# A helical minibinder on a glutaredoxin-dependent peroxiredoxin

The surface covered on this glutaredoxin-dependent peroxiredoxin was a patchwork of strands, loops and one end of a helix, with hydrophobic side chains interspersed among polar and charged ones. A 70-residue minibinder lay across it, making contact mainly through its first helix, with help from its second.

Target sequence: MASKHWIAGVVIAAAAGMGAWVYSGAGQTAAPQSTFVLLDGSKQTTADLKGKVTLVNFWATSCTTCVAEMPEIVATHQKFQSQGFETLAVAMSYDPPSYVVNFADSRKLPFKVALDNTGAVARAWGDVQLTPTTYIVNKRGDIVKRYVGAPDFAELHRLIEKLLAEA

Starting binder sequence: QNYRRDYRAVFVFLDEAADEGDEEGFVRYLKRNFGFSDSQAREFYRFYRENRRKGRDPADILEEFMRRQQ

Predicted starting complex, target first:
């Protein structure tokens, strides 16, 4: 029954190793490799986000909070798009495609809209189940912030400004 | 319904599922999102794959299938 010292040693080594991993990647997690199928049938990938600051928003036309915040998402896009900011609105798999197309058309959404037909994108991005869920991706393609529910847009704008100023 | 405009992204997904032989993913999608019965979705899967191999446009295939259901 002398395994206590071995177990304590393993736990300490595992914690130190885990700490080194967290320290090395602190505040940065590579965005999951995904293919986004846009409403026009074209594709965009996670690799295509590099070099831009991207807002990736998971939403649905049936989501009251998503619809209510959409004007603020549009305003954010319009404010920053000329500075290397991009918006990608990912409609959840349960949202009927015609509803998404009609919403994007009638609201004249000025950014890219994708359909997550299989749910694979939502699953890859941390198993998104609650909408709206918004990710901010920096120029290196790393997720630096996640919002569940409507973001604080003043805070979001300050974050976008900071990220756009980075190399 | 303007299938050609509204379903461009859908047809990308349907082609991928058909090319991979993923009948269950294809069928599940149609039942969940388009209200197809199980038998309609499985019949459409076979019809879609056959006609896509012939090079037919996805919207035309869907329109024809829907007409045949009447």

All structures and outcomes here were computed, and none was confirmed by experiment. Each mutant carried two substitutions in the binder and was compared with the template, the best design up to that point.

## The face of the first helix

Arg5Leu with Ala9Phe ranked far worse than the starting template, and the complex could not be modelled reliably. The binder's Arg5 had hydrogen-bonded to target Asn102, which a leucine side chain cannot do. Its Ala9 had rested against target Leu115, with a backbone hydrogen bond to target Asn117. So close an approach may have left no room for a ring.

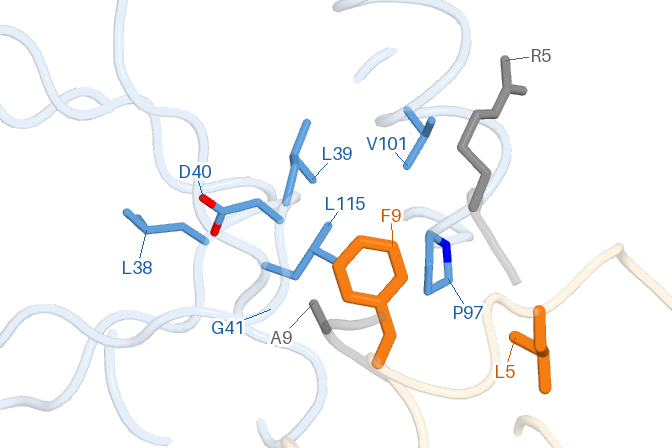
Ala9Phe and Arg5Leu near target Leu39, Val101 and Leu115, with old side chains gray, new ones orange and target residues blue. Throughout, dashed lines are the polar contacts of just the one model drawn; only those that persist from model to model count as bonds in the text.

Predicted affinity was also much lower for Asp6Val with Val10Leu, which had no dependable placement. In the template, Asp6 lay against the target's Ser98 and Val101, and Val10 against its Pro97. Both replacements were hydrophobic, but leucine reaches farther than valine and may have crowded the rigid proline.

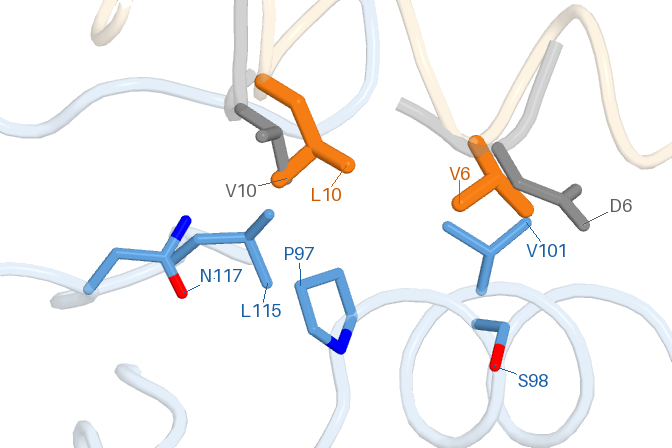
Asp6Val and Val10Leu beside target Pro97, Ser98 and Val101.

The mutant combining Val12Ile and Phe34Tyr ranked far worse, leaving its position on the target uncertain. The binder's Val12 had fitted against target Val37 and Gly41, where even an extra carbon might obstruct the fit. Its Phe34 had no consistent contact with the target, but a new hydroxyl there could have disturbed the binder's own fold.

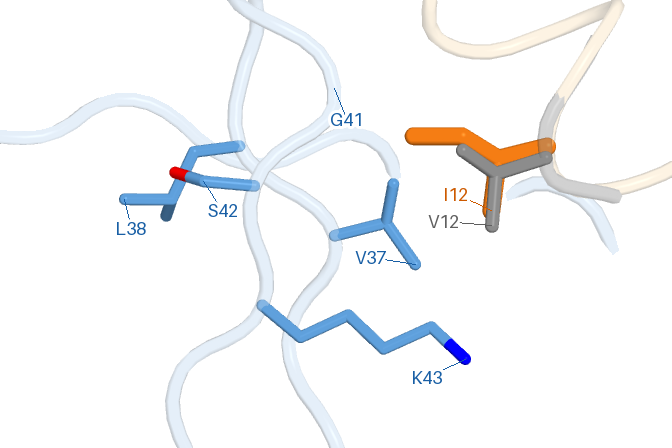
Val12Ile, laid onto the template's pose, near target Val37, Gly41 and Lys43.

Arg8Phe and Val12Phe together were predicted to impair binding severely, and no trustworthy complex emerged. The binder's Arg8 had lain along target Asp40, so phenylalanine removed a positive charge beside an acid. A second ring took the place of Val12 over the target's Val37 and Gly41. Because glycine exposes bare backbone, that spot may have been too shallow for it.

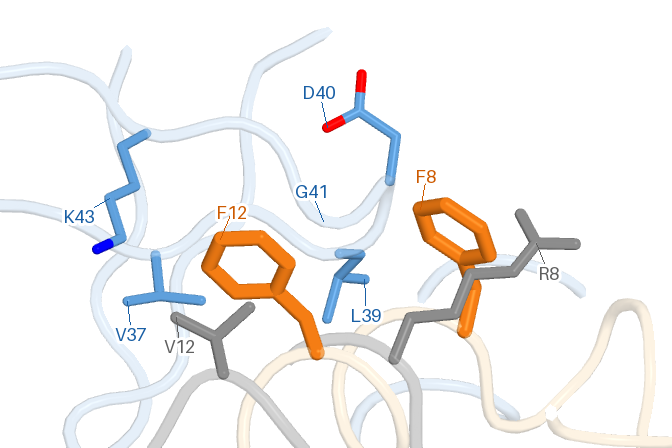
Arg8Phe and Val12Phe beside target Val37, Asp40 and Gly41.

Asp6Trp with Ala9Tyr ranked much worse and could not be placed with confidence. Large aromatics replaced the short binder side chains facing the target's Ser98, Val101 and Leu115. Either could plausibly have propped the helix away from the surface.

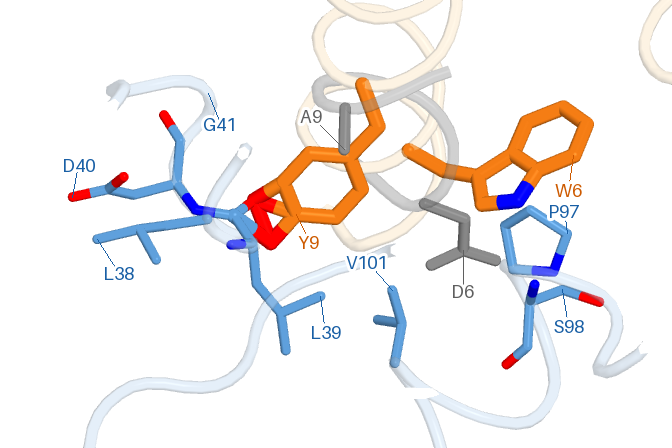
Ala9Tyr and Asp6Trp near target Leu39, Ser98 and Val101.

## The flanks facing target Ser98 and Asp40

Asp6Thr with Arg8Ile left predicted affinity about unchanged. The binder's Thr6 kept target Ser98 but lost Val101, while its Ile8 still met target Asp40. Elsewhere, binder Ala9 gained target Leu39, and binder Phe13 gained target Val37 and Leu115. These gains may have offset the loss of the Arg5 and Ala9 hydrogen bonds and of binder Tyr7's contact with target Pro97. The starting template was retained.

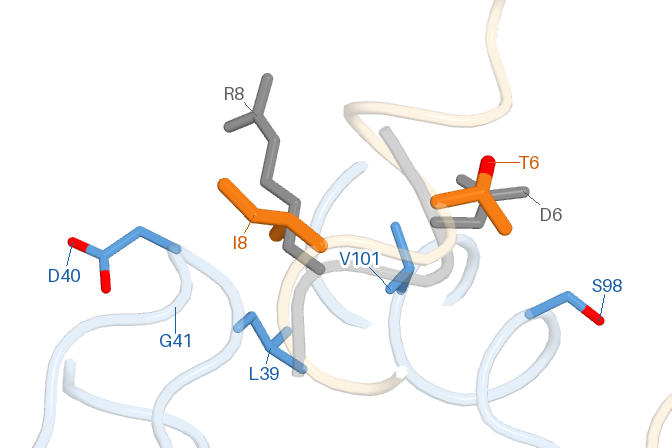
Asp6Thr and Arg8Ile beside target Asp40, Ser98 and Val101.

Asp6Val with Arg8Lys ranked roughly level with the template and did not replace it. The binder's Val6 touched target Ser98 but not Val101, and its Lys8 stayed against target Asp40. The Arg5 and Ala9 hydrogen bonds again disappeared, while binder Phe13 reached target Val37 and binder Asn33 reached target Pro97. Since valine was tolerated at position 6 here, Val10Leu became the likelier cause of the earlier drop.

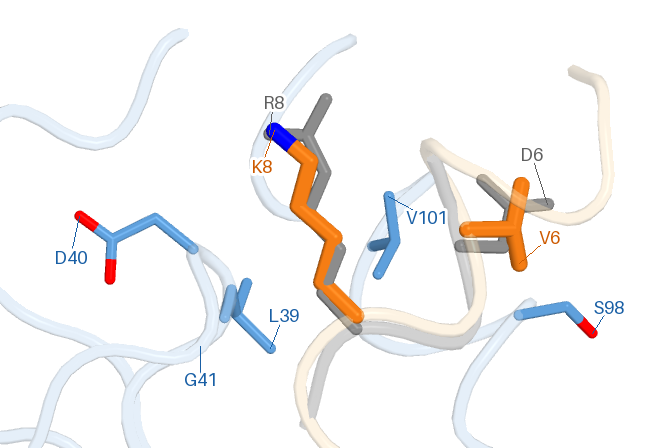
Asp6Val and Arg8Lys near target Asp40, Ser98 and Val101.

## The approach to target Leu115 and Pro97

For Arg8Tyr with Ala9Gln, predicted affinity was far lower and the docking unreliable. Binder position 8 had accepted isoleucine and lysine beside target Asp40, though a ring might behave differently. Glutamine put a longer, polar side chain where Ala9 had met target Leu115, again suggesting a shortage of space.

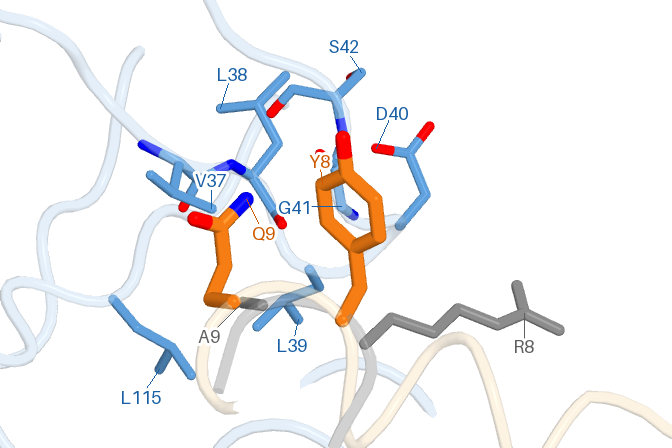
Ala9Gln and Arg8Tyr, laid onto the template's pose, near target Leu39, Asp40 and Leu115.

Ala9Met paired with Val10Asp ranked far worse, also without a credible arrangement. Methionine suits the target's Leu115 chemically but is much longer than alanine. Aspartate placed a charge where the binder's Val10 had covered target Pro97, whose ring offers nothing to compensate for burying it.

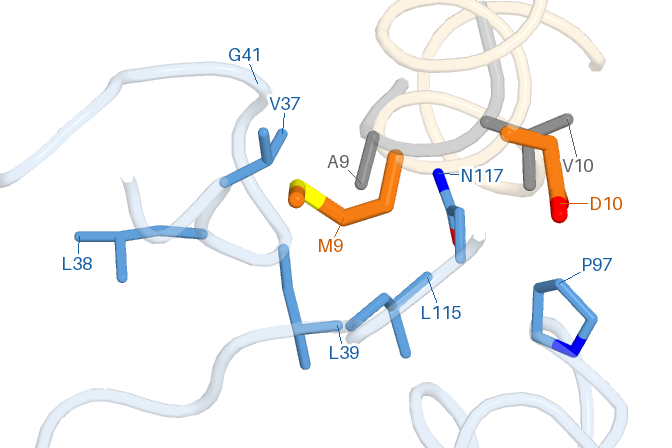
Ala9Met and Val10Asp, laid onto the template's pose, near target Pro97, Leu115 and Asn117.

## Around target Ser93, Pro97 and Val101

Tyr7Phe with Asn33His was predicted to improve binding and became the template. The binder's Phe7 kept the tyrosine's contact with target Pro97. On the second helix, Asn33 had only grazed target Ser93, whereas His33 hydrogen-bonded to that residue's backbone and nestled against target Tyr94 and Pro97. Histidine offers both a flat ring and polar nitrogens, which probably suited this mixed surface, although it was not tested alone. Binder Arg5 lost its bond to target Asn102, and binder Asp6 lost target Ser98.

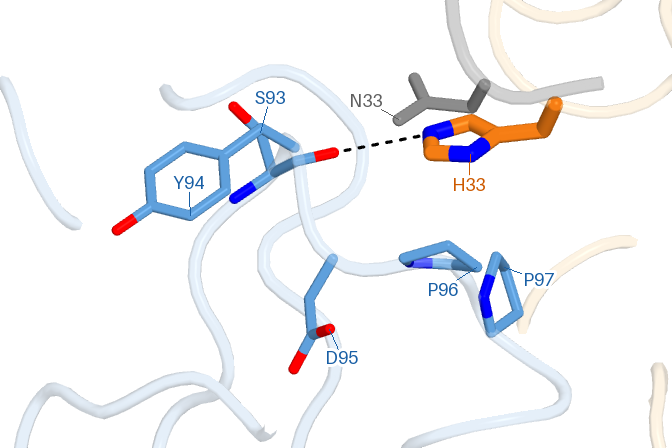
Asn33His beside target Ser93, Tyr94 and Pro97.

Against this new template, Phe7Asp with Arg8Ser ranked far worse, and its binding mode was unresolved. An acid replaced the binder's ring on target Pro97, and a short serine replaced the arginine along target Asp40. Lost packing and a more negative helix near that aspartate could both have contributed.

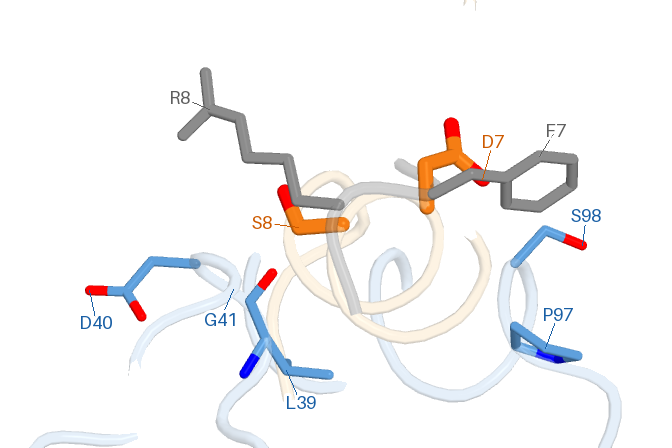
Phe7Asp and Arg8Ser, laid onto the template's pose, near target Asp40, Pro97 and Ser98.

Gln1Ser with Val10Tyr gave a much lower predicted affinity. The binder's Gln1 had merely brushed target Ser98, so little seemed lost when serine made no lasting contact. Its Tyr10, however, left target Pro97 for Asn117, and binder Ala9 and Tyr29 both lost their interactions with that asparagine. The larger ring apparently displaced them. A restored bond from binder Arg5 to target Asn102 and added contacts with target Leu39 and Val37 did not compensate.

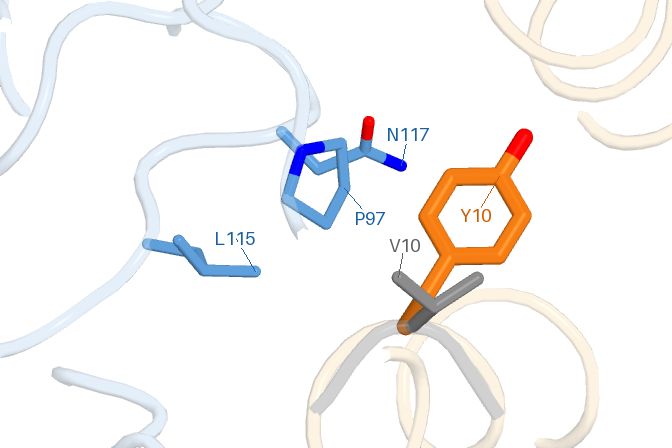
Val10Tyr among target Pro97, Leu115 and Asn117.

Asp6Met with Arg32Met ranked better, and both substitutions were carried forward. The binder's Asp6 had by then touched only target Val101, while Met6 spanned Ser98 as well. A flexible, uncharged chain plausibly covered this patch better than aspartate, reaching farther than valine or threonine without tryptophan's bulk. Binder Met32 skimmed target Ser93 and Tyr94, where arginine had skimmed Ser93 alone. The gain came despite the loss of binder Ala9's bond to target Asn117.

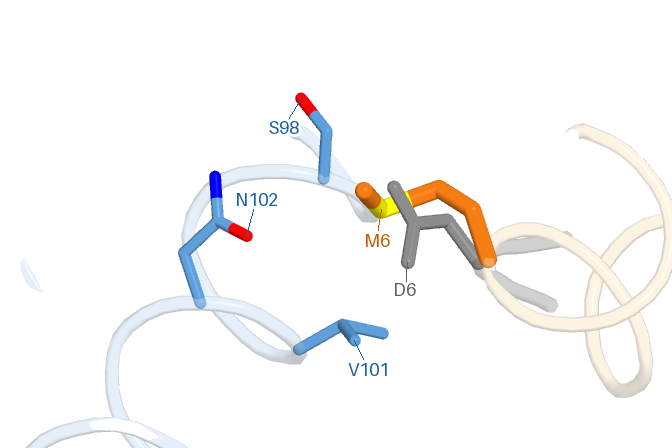
Asp6Met beside target Ser98, Val101 and Asn102.

## From target Asp40 to the Asn117 loop

Predicted affinity was higher for Arg8Pro with Ser39Glu, which became the next template. The binder's Pro8 met target Asp40 as arginine had, and its Ala9 regained the backbone bond to target Asn117. Position 39, on the binder's third helix, had no regular target contact before or after. Proline often disrupts helices, but near the start of this one it may have helped position the backbone. The contacts did not establish which substitution mattered.

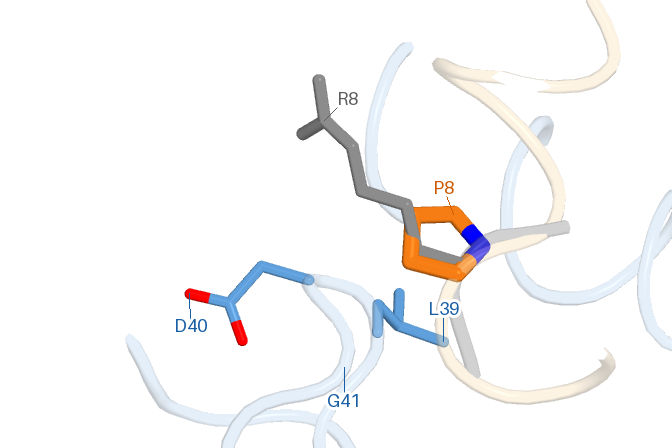
Arg8Pro beside target Leu39, Asp40 and Gly41.

Phe7Leu with Phe13Ile was predicted to impair binding greatly. The binder's Phe7 had covered target Pro97 and Ser98, but leucine held neither. Its Phe13 had lain on target Asn117 and Thr118, whereas isoleucine shifted to Leu115 and Asn117. Binder Met6 lost target Ser98, and binder Ala9 and Tyr29 lost their hydrogen bonds to target Asn117. Hydrophobicity alone seemed insufficient without the reach and flatness of the rings.

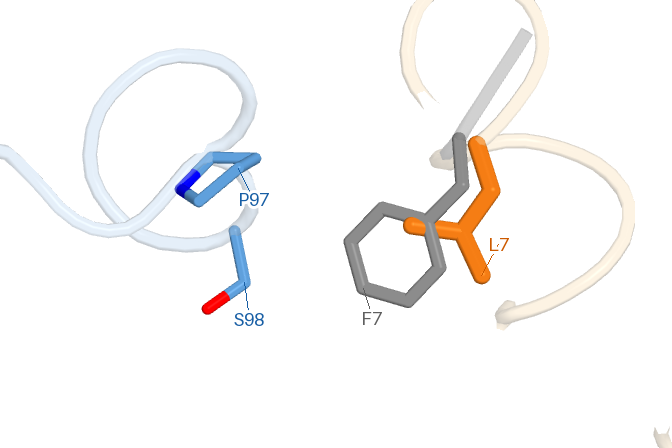
Phe7Leu near target Pro97 and Ser98.

Phe7Tyr with Phe13Tyr ranked better and was adopted, restoring the original residue at binder position 7. Tyr7 lay on target Pro97 and Ser98, and Tyr13 on target Asn117 and Thr118, just as the phenylalanines had. Hydroxyls may suit these partly polar surroundings, but the unchanged contacts did not explain the gain.

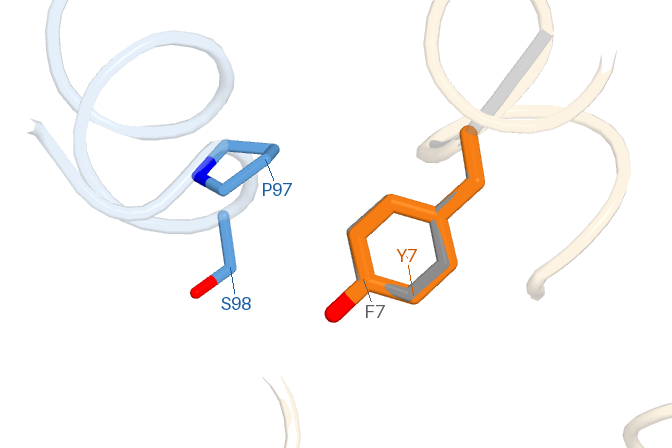
Phe7Tyr beside target Pro97 and Ser98.

Glu16Ile with Tyr29His had a far lower predicted affinity and yielded no convincing complex. Isoleucine could not preserve the salt bridge from binder Glu16 to target Lys43. The binder's Tyr29 had both leaned on and hydrogen-bonded to target Asn117, which the shorter histidine might not reach. Either loss could have been responsible.

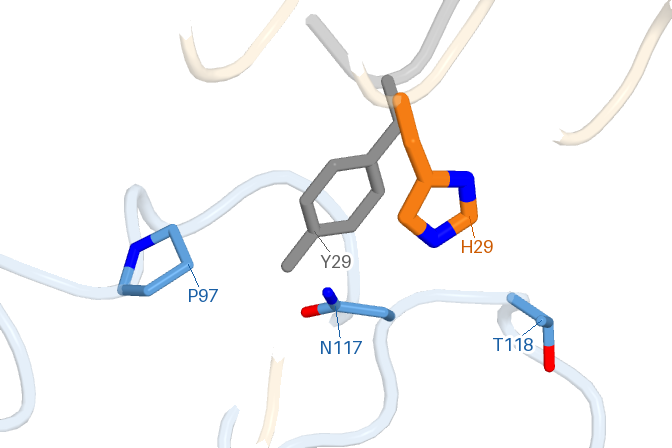
Tyr29His near target Pro97, Asn117 and Thr118.

## The whole interface

The best design overall was the template established by Phe7Tyr and Phe13Tyr. It ranked far better than the start and had a confidently predicted interface. Its net substitutions were Asp6Met, Arg8Pro, Phe13Tyr, Arg32Met, Asn33His and Ser39Glu.

Final binder sequence: QNYRRMYPAVFVYLDEAADEGDEEGFVRYLKMHFGFSDEQAREFYRFYRENRRKGRDPADILEEFMRRQQ

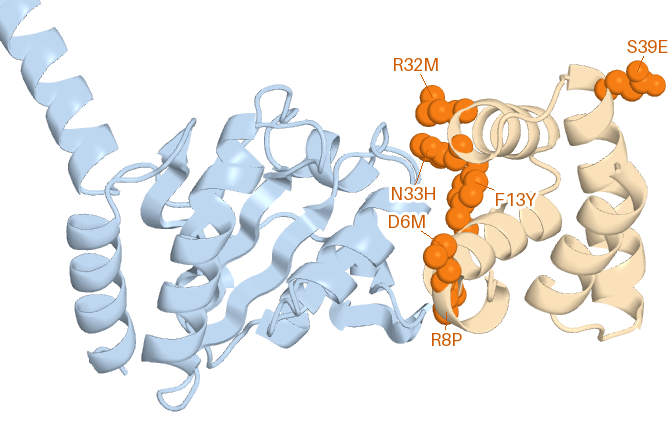
The whole final complex, with the target pale blue, the binder pale orange and side chains that differ from the start as orange spheres.

The predictions favored a helix with small side chains at its center: binder Ala9 against target Leu39 and Leu115, Val10 against target Pro97, and Val12 against target Val37 and Gly41. Around these, they favored aromatic rings at binder position 7, over target Pro97 and Ser98, and at position 13, over target Asn117 and Thr118. A flexible methionine at binder position 6 suited target Ser98 and Val101. Position 8 needed no positive charge beside target Asp40, accepting isoleucine or proline.

The favored polar contacts were binder His33 to the backbone of target Ser93, binder Tyr29 and the Ala9 backbone to target Asn117, and binder Glu16 to target Lys43. Binder Arg5 ended in a salt bridge with target Asp105, although its earlier bond to target Asn102 appeared dispensable.

With the caution that substitutions always came in pairs, the predictions argued against enlarging binder positions 9, 10 or 12, placing an acid over target Pro97, replacing the rings at binder positions 7 and 13 with aliphatic chains, or giving up binder Glu16 and Tyr29 together.